# Fitting a nanobody to a polyketide cyclase family protein

The starting design is a 113-residue nanobody that lies across the strands of its target, a polyketide cyclase/dehydrase/lipid transport protein from Flavobacteriaceae.

Target: MPSSKSNINVHQTILVDAGINEVWKALAEDFDKIGEWSSGVNHSEGFGEPVNGSLCGERACKINAPGFSNAKERITVYDKNSYMLSYDLYEGVPSFVKSAEITWMLMPIKEKTQMRVVSKMRATGLLGFLMRGFMRSSTKNALRSMCEELAYYIENNKPHPKKMKAIEKFNKKKK

Starting design: DVQLVESGGGLVQPGGSLRLSCAASESIFDINLLAWYRQGPGEQRELVAVIITEDFTNYADSVKGRFTISRDNAKNMVYLLMSNLRPEDTAVYYCNRRTTSPWGQGTQVTVSS

Backbone model:
Amino acid sequence: MPSSKSNINVHQTILVDAGINEVWKALAEDFDKIGEWSSGVNHSEGFGEPVNGSLCGERACKINAPGFSNAKERITVYDKNSYMLSYDLYEGVPSFVKSAEITWMLMPIKEKTQMRVVSKMRATGLLGFLMRGFMRSSTKNALRSMCEELAYYIENNKPHPKKMKAIEKFNKKKK
Amino acid sequence: DVQLVESGGGLVQPGGSLRLSCAASESIFDINLLAWYRQGPGEQRELVAVIITEDFTNYADSVKGRFTISRDNAKNMVYLLMSNLRPEDTAVYYCNRRTTSPWGQGTQVTVSS
Repeated sequence: MPSSKSNINVHQTILVDAGINEVWKALAEDFDKIGEWSSGVNHSEGFGEPVNGSLCGERACKINAPGFSNAKERITVYDKNSYMLSYDLYEGVPSFVKSAEITWMLMPIKEKTQMRVVSKMRATGLLGFLMRGFMRSSTKNALRSMCEELAYYIENNKPHPKKMKAIEKFNKKKK
Repeated sequence: DVQLVESGGGLVQPGGSLRLSCAASESIFDINLLAWYRQGPGEQRELVAVIITEDFTNYADSVKGRFTISRDNAKNMVYLLMSNLRPEDTAVYYCNRRTTSPWGQGTQVTVSS
């Protein structure tokens, strides 16, 4: 096995008090609208050719995190019938991160929706090896926040308080 | 530039079993997502099973409990073990890493009473 590569796998599961099509709409159909609900994204915009019935193929995000400013993500799997969305982050990663891929899978559980997300990142080199614990922790926290904020957004039809605070902070800097 | 070649299809009776194989031309160790798709006559291609890591799999509702996806990174192989086959499982089966990647020739599975 390549000794200079580090695989960072993180997953999160959350139960959303909403029907599966409502969750799919917010997560996948509105792929380009992540900036409306995620505190980690100040602005988002869709582009690129549709993938298997999606509305766009890619999104550009203005990232609200230290060391990042812009990110681009490209849909690699879009399947409404099985409620699966996968995309990779191909721009805006640190140089020691060689790949970052996110997969979301939805399953109906009675009147609610189980939302599972899996992140797989591959880091290389000495810096990738040294940073792997930090990257795992940061990614785990980011995924948890994303799941909680998306669930809140769907369940309450308004952004999570953490997103509202991020919006206020961003608007103050503009003045 | 990874080439994926499907094999193992054939004619089988209802209730039978079949194992499909997907051989990669290069190492699949660094490939995150591998999946099996199928396309029946006159139908759109649909996702059947996906494996992201050794521990994370997902299946279409129509095949849950009957099909098992697996990967062998050392042999650069992906497998689909199909059990209790039904006529509606008749399709060309494809192995791919992304819906945006080129499709191979596929392997025909025919379940006939």

Residues are numbered sequentially along each chain, not by an antibody scheme. In the binder's CDR1 loop, D30 and N32 meet the target's charged E101, K120 and R122. Binder L33, L47 and V50 gather around target M84, while I52 and F56 in CDR2 cover target T103, R116 and V118. CDR3 holds target T76 and D88.

All structures and binding effects here are computed rather than measured, so they may be mistaken.

## Mutant 1

Problem: Would you expect I52->E with F56->L to destabilise the complex?

Solution: Yes, the complex is likely destabilised. In the starting design, I52 rests on target T103, and F56 on target R116 and V118. The mutant cannot be placed reliably, but adding a charge and removing a ring plausibly spoils this largely nonpolar packing. The starting design remains the running best.

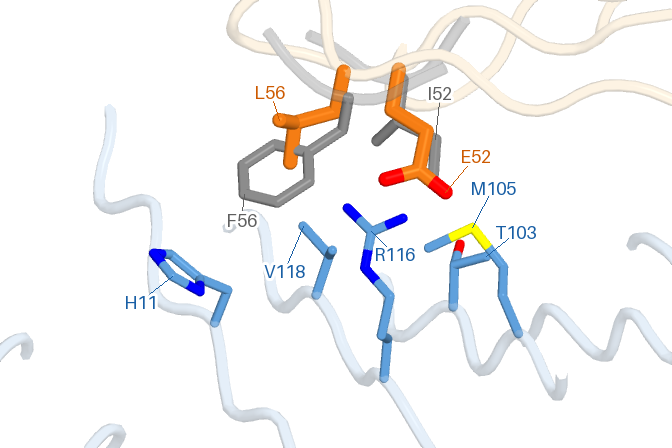
I52->E and F56->L are overlaid on the earlier pose near target T103, R116 and V118, with old side chains gray, new ones orange and target residues blue. These views use one predicted model apiece and draw its polar contacts as dashes; the discussion ignores those that don't recur across predictions.

## Mutant 2

Problem: Should I worry that N32->D with V50->Y might harm binding?

Solution: Yes, binding is predicted to worsen. Binder N32 hydrogen-bonds to target E101 and K120, and binder V50 touches target M84. The new contacts are uncertain. Aspartate may be repelled by E101, or tyrosine may be too bulky beside M84. Neither is kept.

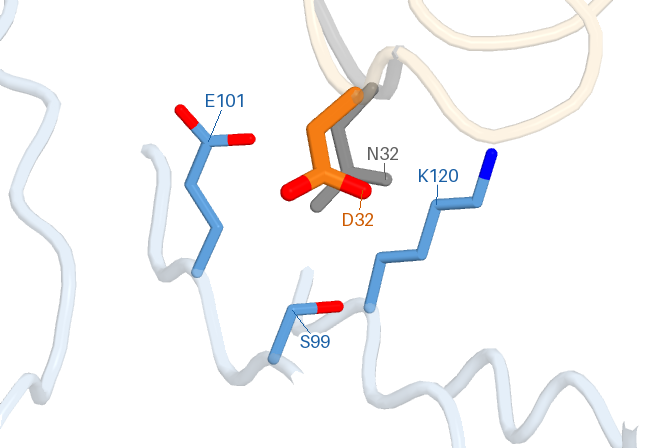
N32->D is overlaid on the earlier pose beside target S99, E101 and K120.

## Mutant 3

Problem: True or false: relative to the running best, F29->A with N32->F would favor binding.

Solution: True, and the predicted gain is large. Binder position 29 only grazes the target before and after. F32 gives up asparagine's hydrogen bonds but spreads over target E101, I102, T103, V118, S119 and K120. Binder D30 loses its salt bridge to target R122 and gains a backbone hydrogen bond to K120.

The ring probably suits this patch because even glutamate and lysine offer nonpolar stems to lie against, though neither mutation is tested alone. Both enter the running best.

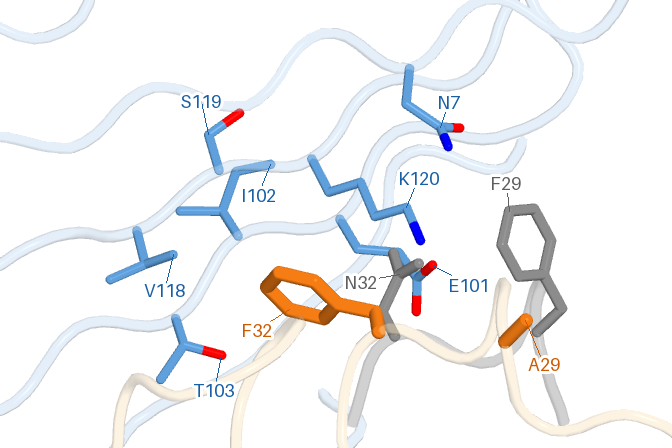
N32->F and F29->A are shown with target N7, E101, T103, V118 and K120.

## Mutant 4

Problem: For binding, is F32->S with I52->L an improvement or a regression?

Solution: A predicted regression. Binder S32 hydrogen-bonds to target E101 but lacks the ring's contacts with I102, T103, V118 and S119. Binder L52 keeps target T103 and V118 but loses M105, which I52 reaches in the running best. The new hydrogen bond apparently cannot repay the lost packing, and both mutations are dropped.

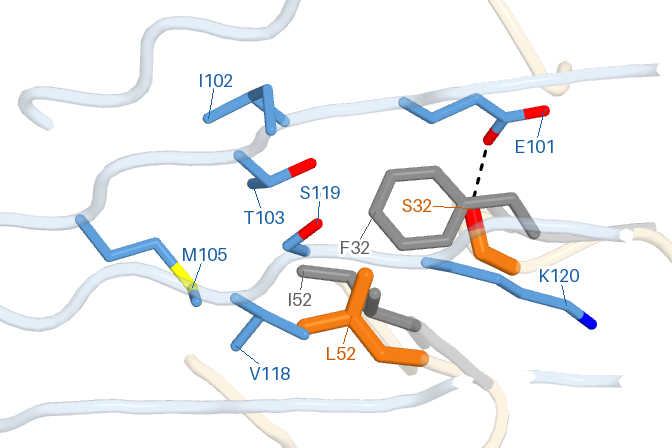
F32->S and I52->L are shown with target E101, T103, M105, V118 and K120.

## Mutant 5

Problem: What is the expected binding outcome of D30->K with V50->L?

Solution: Binding is likely much impaired, so the running best stands. There, D30 forms a salt bridge with target K5 and lies against K120 and R122, while V50 meets target M84. No dependable arrangement emerges for the mutant. A lysine among these positive charges would probably be repelled, and leucine may also crowd M84.

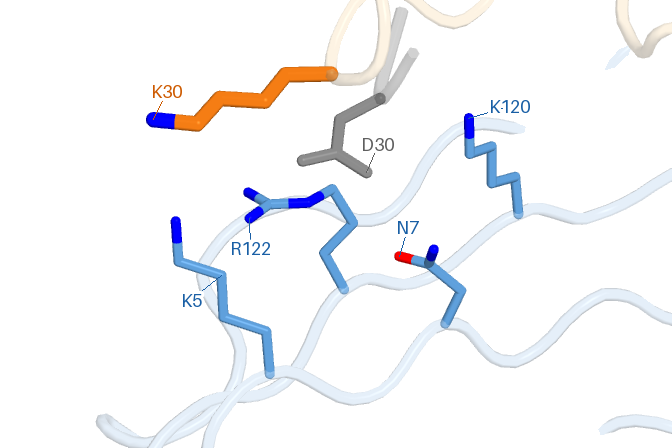
D30->K is shown among target K5, N7, K120 and R122.

## Mutant 6

Problem: Is V50->Q with T53->D something I'd regret ordering?

Solution: Probably, as modelled binding gets far worse. Before the change, binder V50 sits against target M84, and binder T53 just brushes target N9 and V118. Where the mutant sits is unclear. A polar amide may be a poor partner for methionine, although the added charge could also contribute. The pair is set aside.

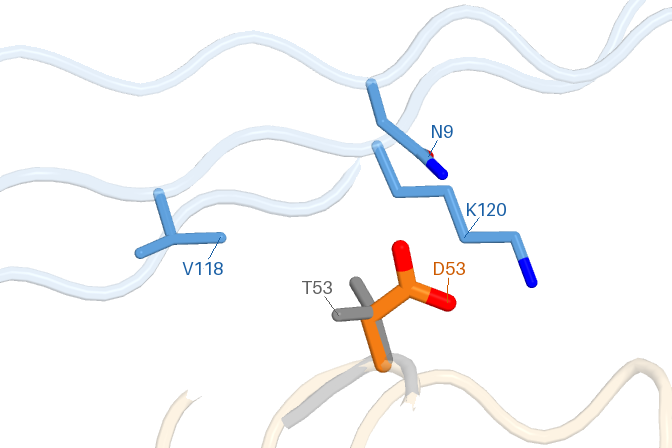
T53->D is overlaid on the earlier pose near target N9, V118 and K120.

## Mutant 7

Problem: Would you expect F56->Y with N58->H to make the complex less stable?

Solution: Yes, it is predicted to be less stable. Binder Y56 keeps target V118 and adds H11, and binder H58 still touches target M105. Elsewhere, binder D30 regains its salt bridge to target R122 and binder T53 meets target K120, but F32 loses target V118 and S119. That loss may outweigh the gains, though the contacts give no clear verdict. The running best is unchanged.

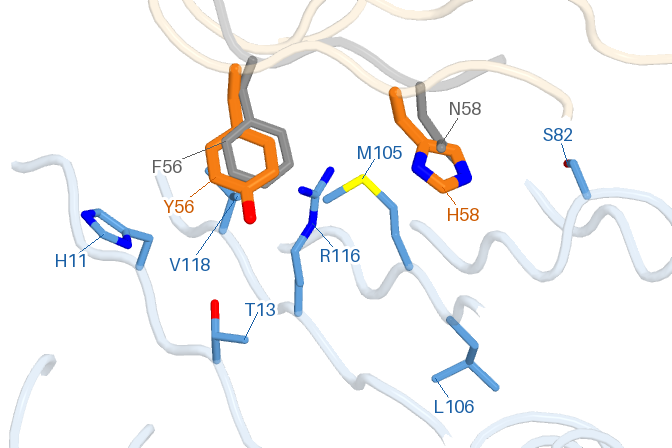
F56->Y and N58->H are shown with target H11, S82, M105, R116 and V118.

## Mutant 8

Problem: Should I worry about binding with D30->E and F32->V?

Solution: Yes, it is expected to weaken sharply. The mutant's contacts cannot be assigned with confidence. Valine is probably too small to span the target strands carrying E101 and K120 as F32 does. Glutamate keeps the charge of D30, but its extra length may disturb the pairing with target K5. Neither goes forward.

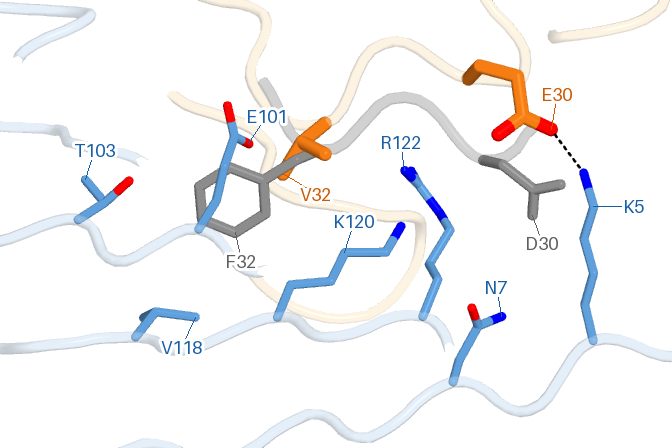
F32->V and D30->E are shown with target K5, E101, T103, K120 and R122.

## Mutant 9

Problem: True or false: I52->T with T99->N would favor binding over the running best.

Solution: False; the pair is predicted to disfavor binding strongly and is discarded. Binder I52 nestles against target T103, M105 and V118, and binder T99 hydrogen-bonds to the backbone of target T76. With no trustworthy mutant structure, we can only infer that threonine is too polar at position 52, or that asparagine upsets the bonding to T76.

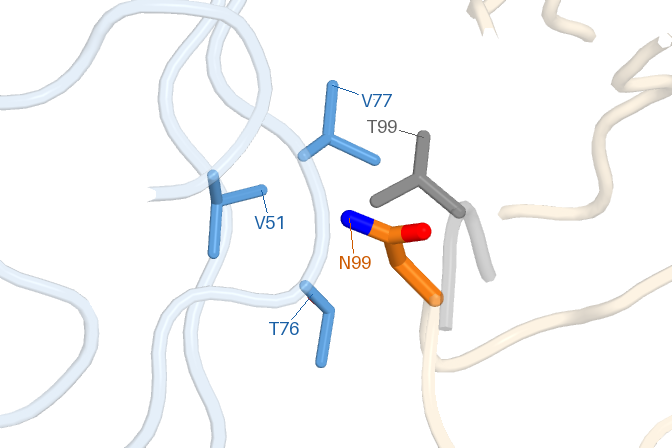
T99->N is shown beside target V51, T76 and V77.

## Mutant 10

Problem: Is D30->A with F32->H a step forward or back for binding?

Solution: A step back, by prediction. Binder A30 loses the salt bridge to target K5 and only skims K120 and R122. Binder H32 retains target E101, V118 and K120 and hydrogen-bonds to T103, but lets go of I102 and S119. The missing charge and the smaller, more polar ring may both cost something. Neither is adopted.

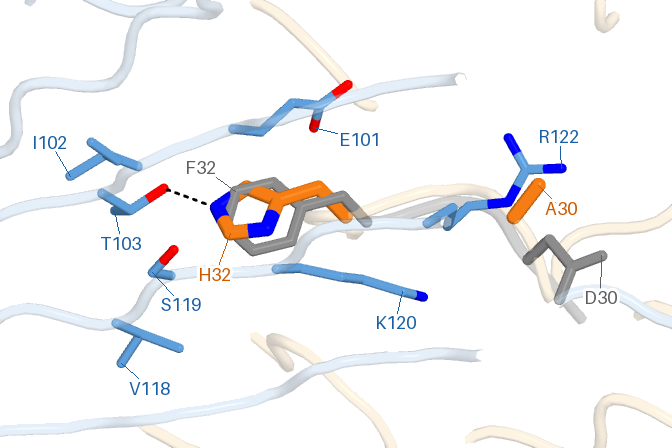
F32->H and D30->A are shown with target E101, T103, V118, K120 and R122.

## Mutant 11

Problem: How is I52->V with F56->D expected to bind relative to the running best?

Solution: Likely far less well. Binder I52 and F56 both lean on target V118, with I52 also covering T103 and M105. The mutant finds no convincing position. Valine trims this nonpolar cover slightly, while aspartate replaces a whole ring with a charge, plausibly the greater disruption. The running best holds.

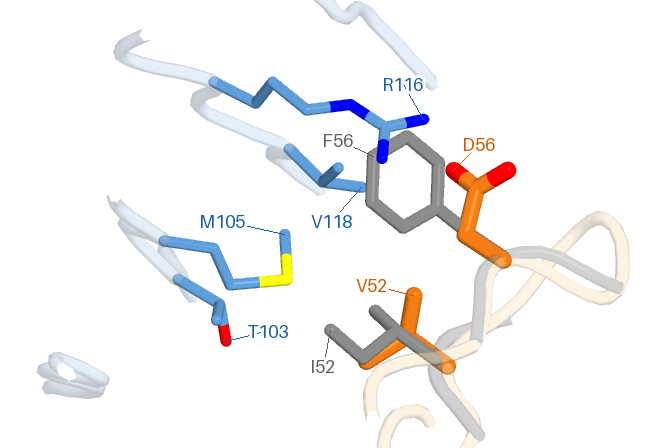
I52->V and F56->D are overlaid on the earlier pose near target T103, M105, R116 and V118.

## Mutant 12

Problem: Would I regret ordering D30->T with R98->I?

Solution: Probably, because computed binding falls steeply. Binder D30 forms a salt bridge with target K5. Binder R98, although close to the like-charged target R74, forms others with D88 and E101. The mutant's placement is unresolved, but neither replacement is charged, so losing these pairings is a reasonable explanation. Both mutations are left behind.

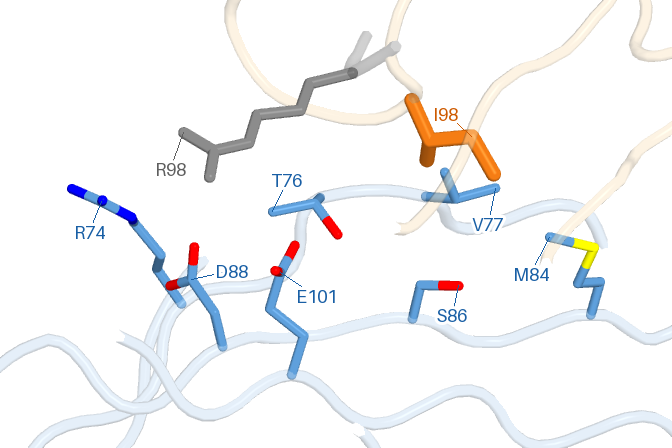
R98->I is overlaid on the earlier pose near target R74, T76, D88 and E101.

## Mutant 13

Problem: Would you expect F56->Y with T99->D to destabilise the complex?

Solution: No, the complex is likely stabilised. Binder Y56 stays on target V118 and now both touches and hydrogen-bonds to H11. Binder D99 keeps the backbone pairing with target T76, trades threonine's side-chain hydrogen bond there for one to the backbone of Y78, and rests against V77. Binder L47 loses contact with target M84.

Y56 also appears in mutant 7, without the hydrogen bond, so its value may depend on the accompanying mutation. Both changes join the running best.

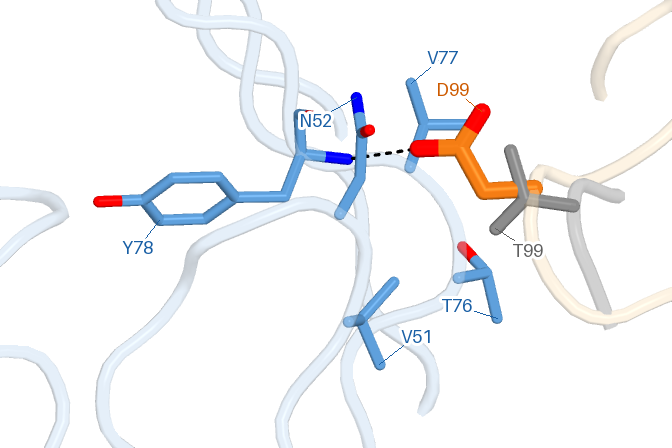
T99->D is shown with target V51, N52, T76, V77 and Y78.

## Mutant 14

Problem: Is there reason to worry that V50->S with T57->I might hurt binding?

Solution: Yes, binding is predicted to become much worse. Binder S50 still touches target M84, while position 57 loses its faint contact with target R116. Binder D55 and Y56 pick up R116, but L33 leaves target V77 and I52 leaves target M105. A small polar serine may loosen the surrounding hydrophobic packing, though I57 could share the blame. Neither is retained.

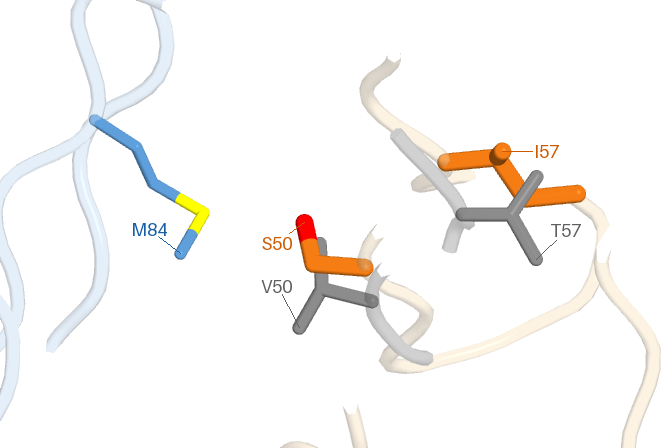
V50->S and T57->I are shown with target M84.

## Mutant 15

Problem: True or false: relative to the running best, I52->V with S101->G would favor binding.

Solution: True, binding is predicted to improve, and both are kept. Binder V52 holds target T103 and V118 but loses M105, and binder position 101 makes no lasting contact either way. Binder A29 gains a backbone hydrogen bond to target K120, Y56 reaches target R116, and D99 reaches target V51. Binder N58 leaves target M105, and R98 loses its salt bridge to target E101.

Glycine's flexibility might let the binder settle differently, but the contacts do not establish a cause. Valine's acceptance here suggests that D56 is the main trouble in mutant 11.

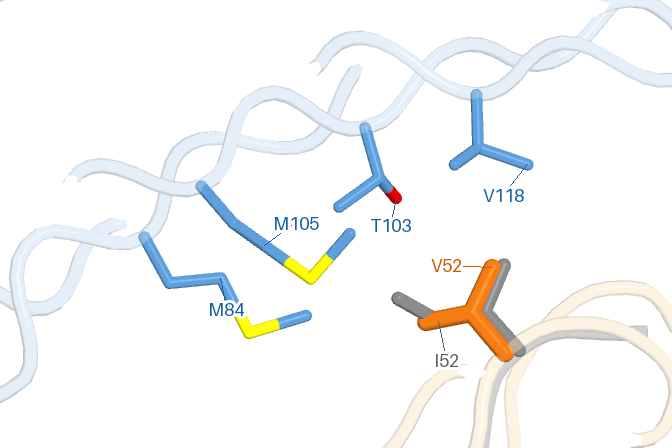
I52->V is shown with target M84, T103, M105 and V118.

## The final design and what the target wants

Mutant 15 is the overall best and is predicted to bind far better than the start, with a confidently modelled interface. It carries F29->A, N32->F, I52->V, F56->Y, T99->D and S101->G.

Final design: DVQLVESGGGLVQPGGSLRLSCAASESIADIFLLAWYRQGPGEQRELVAVIVTEDYTNYADSVKGRFTISRDNAKNMVYLLMSNLRPEDTAVYYCNRRDTGPWGQGTQVTVSS

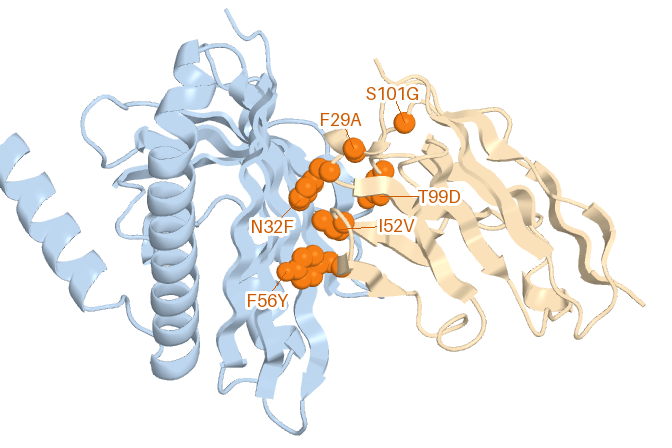
The whole final complex shows the target in pale blue and the binder in pale orange, with side chains that differ from the start as orange spheres.

Because the mutations come in pairs, lessons about single positions are inferences. The predictions favor a nonpolar centre on the binder: phenylalanine at 32 across the target strands bearing T103 and V118, L33 and V50 against target M84, and valine or isoleucine at 52. An aromatic ring at 56 extends this cover, and tyrosine there can hydrogen-bond to target H11.

Around that centre, they favor matched polar partners: binder D30 by target K5, binder R98 by target D88, and binder D99 along the target backbone from T76 to Y78. They argue against smaller or more polar residues at 32, replacing valine at 50, polar residues at 52, losing the ring at 56, and removing the charges at 30 and 98.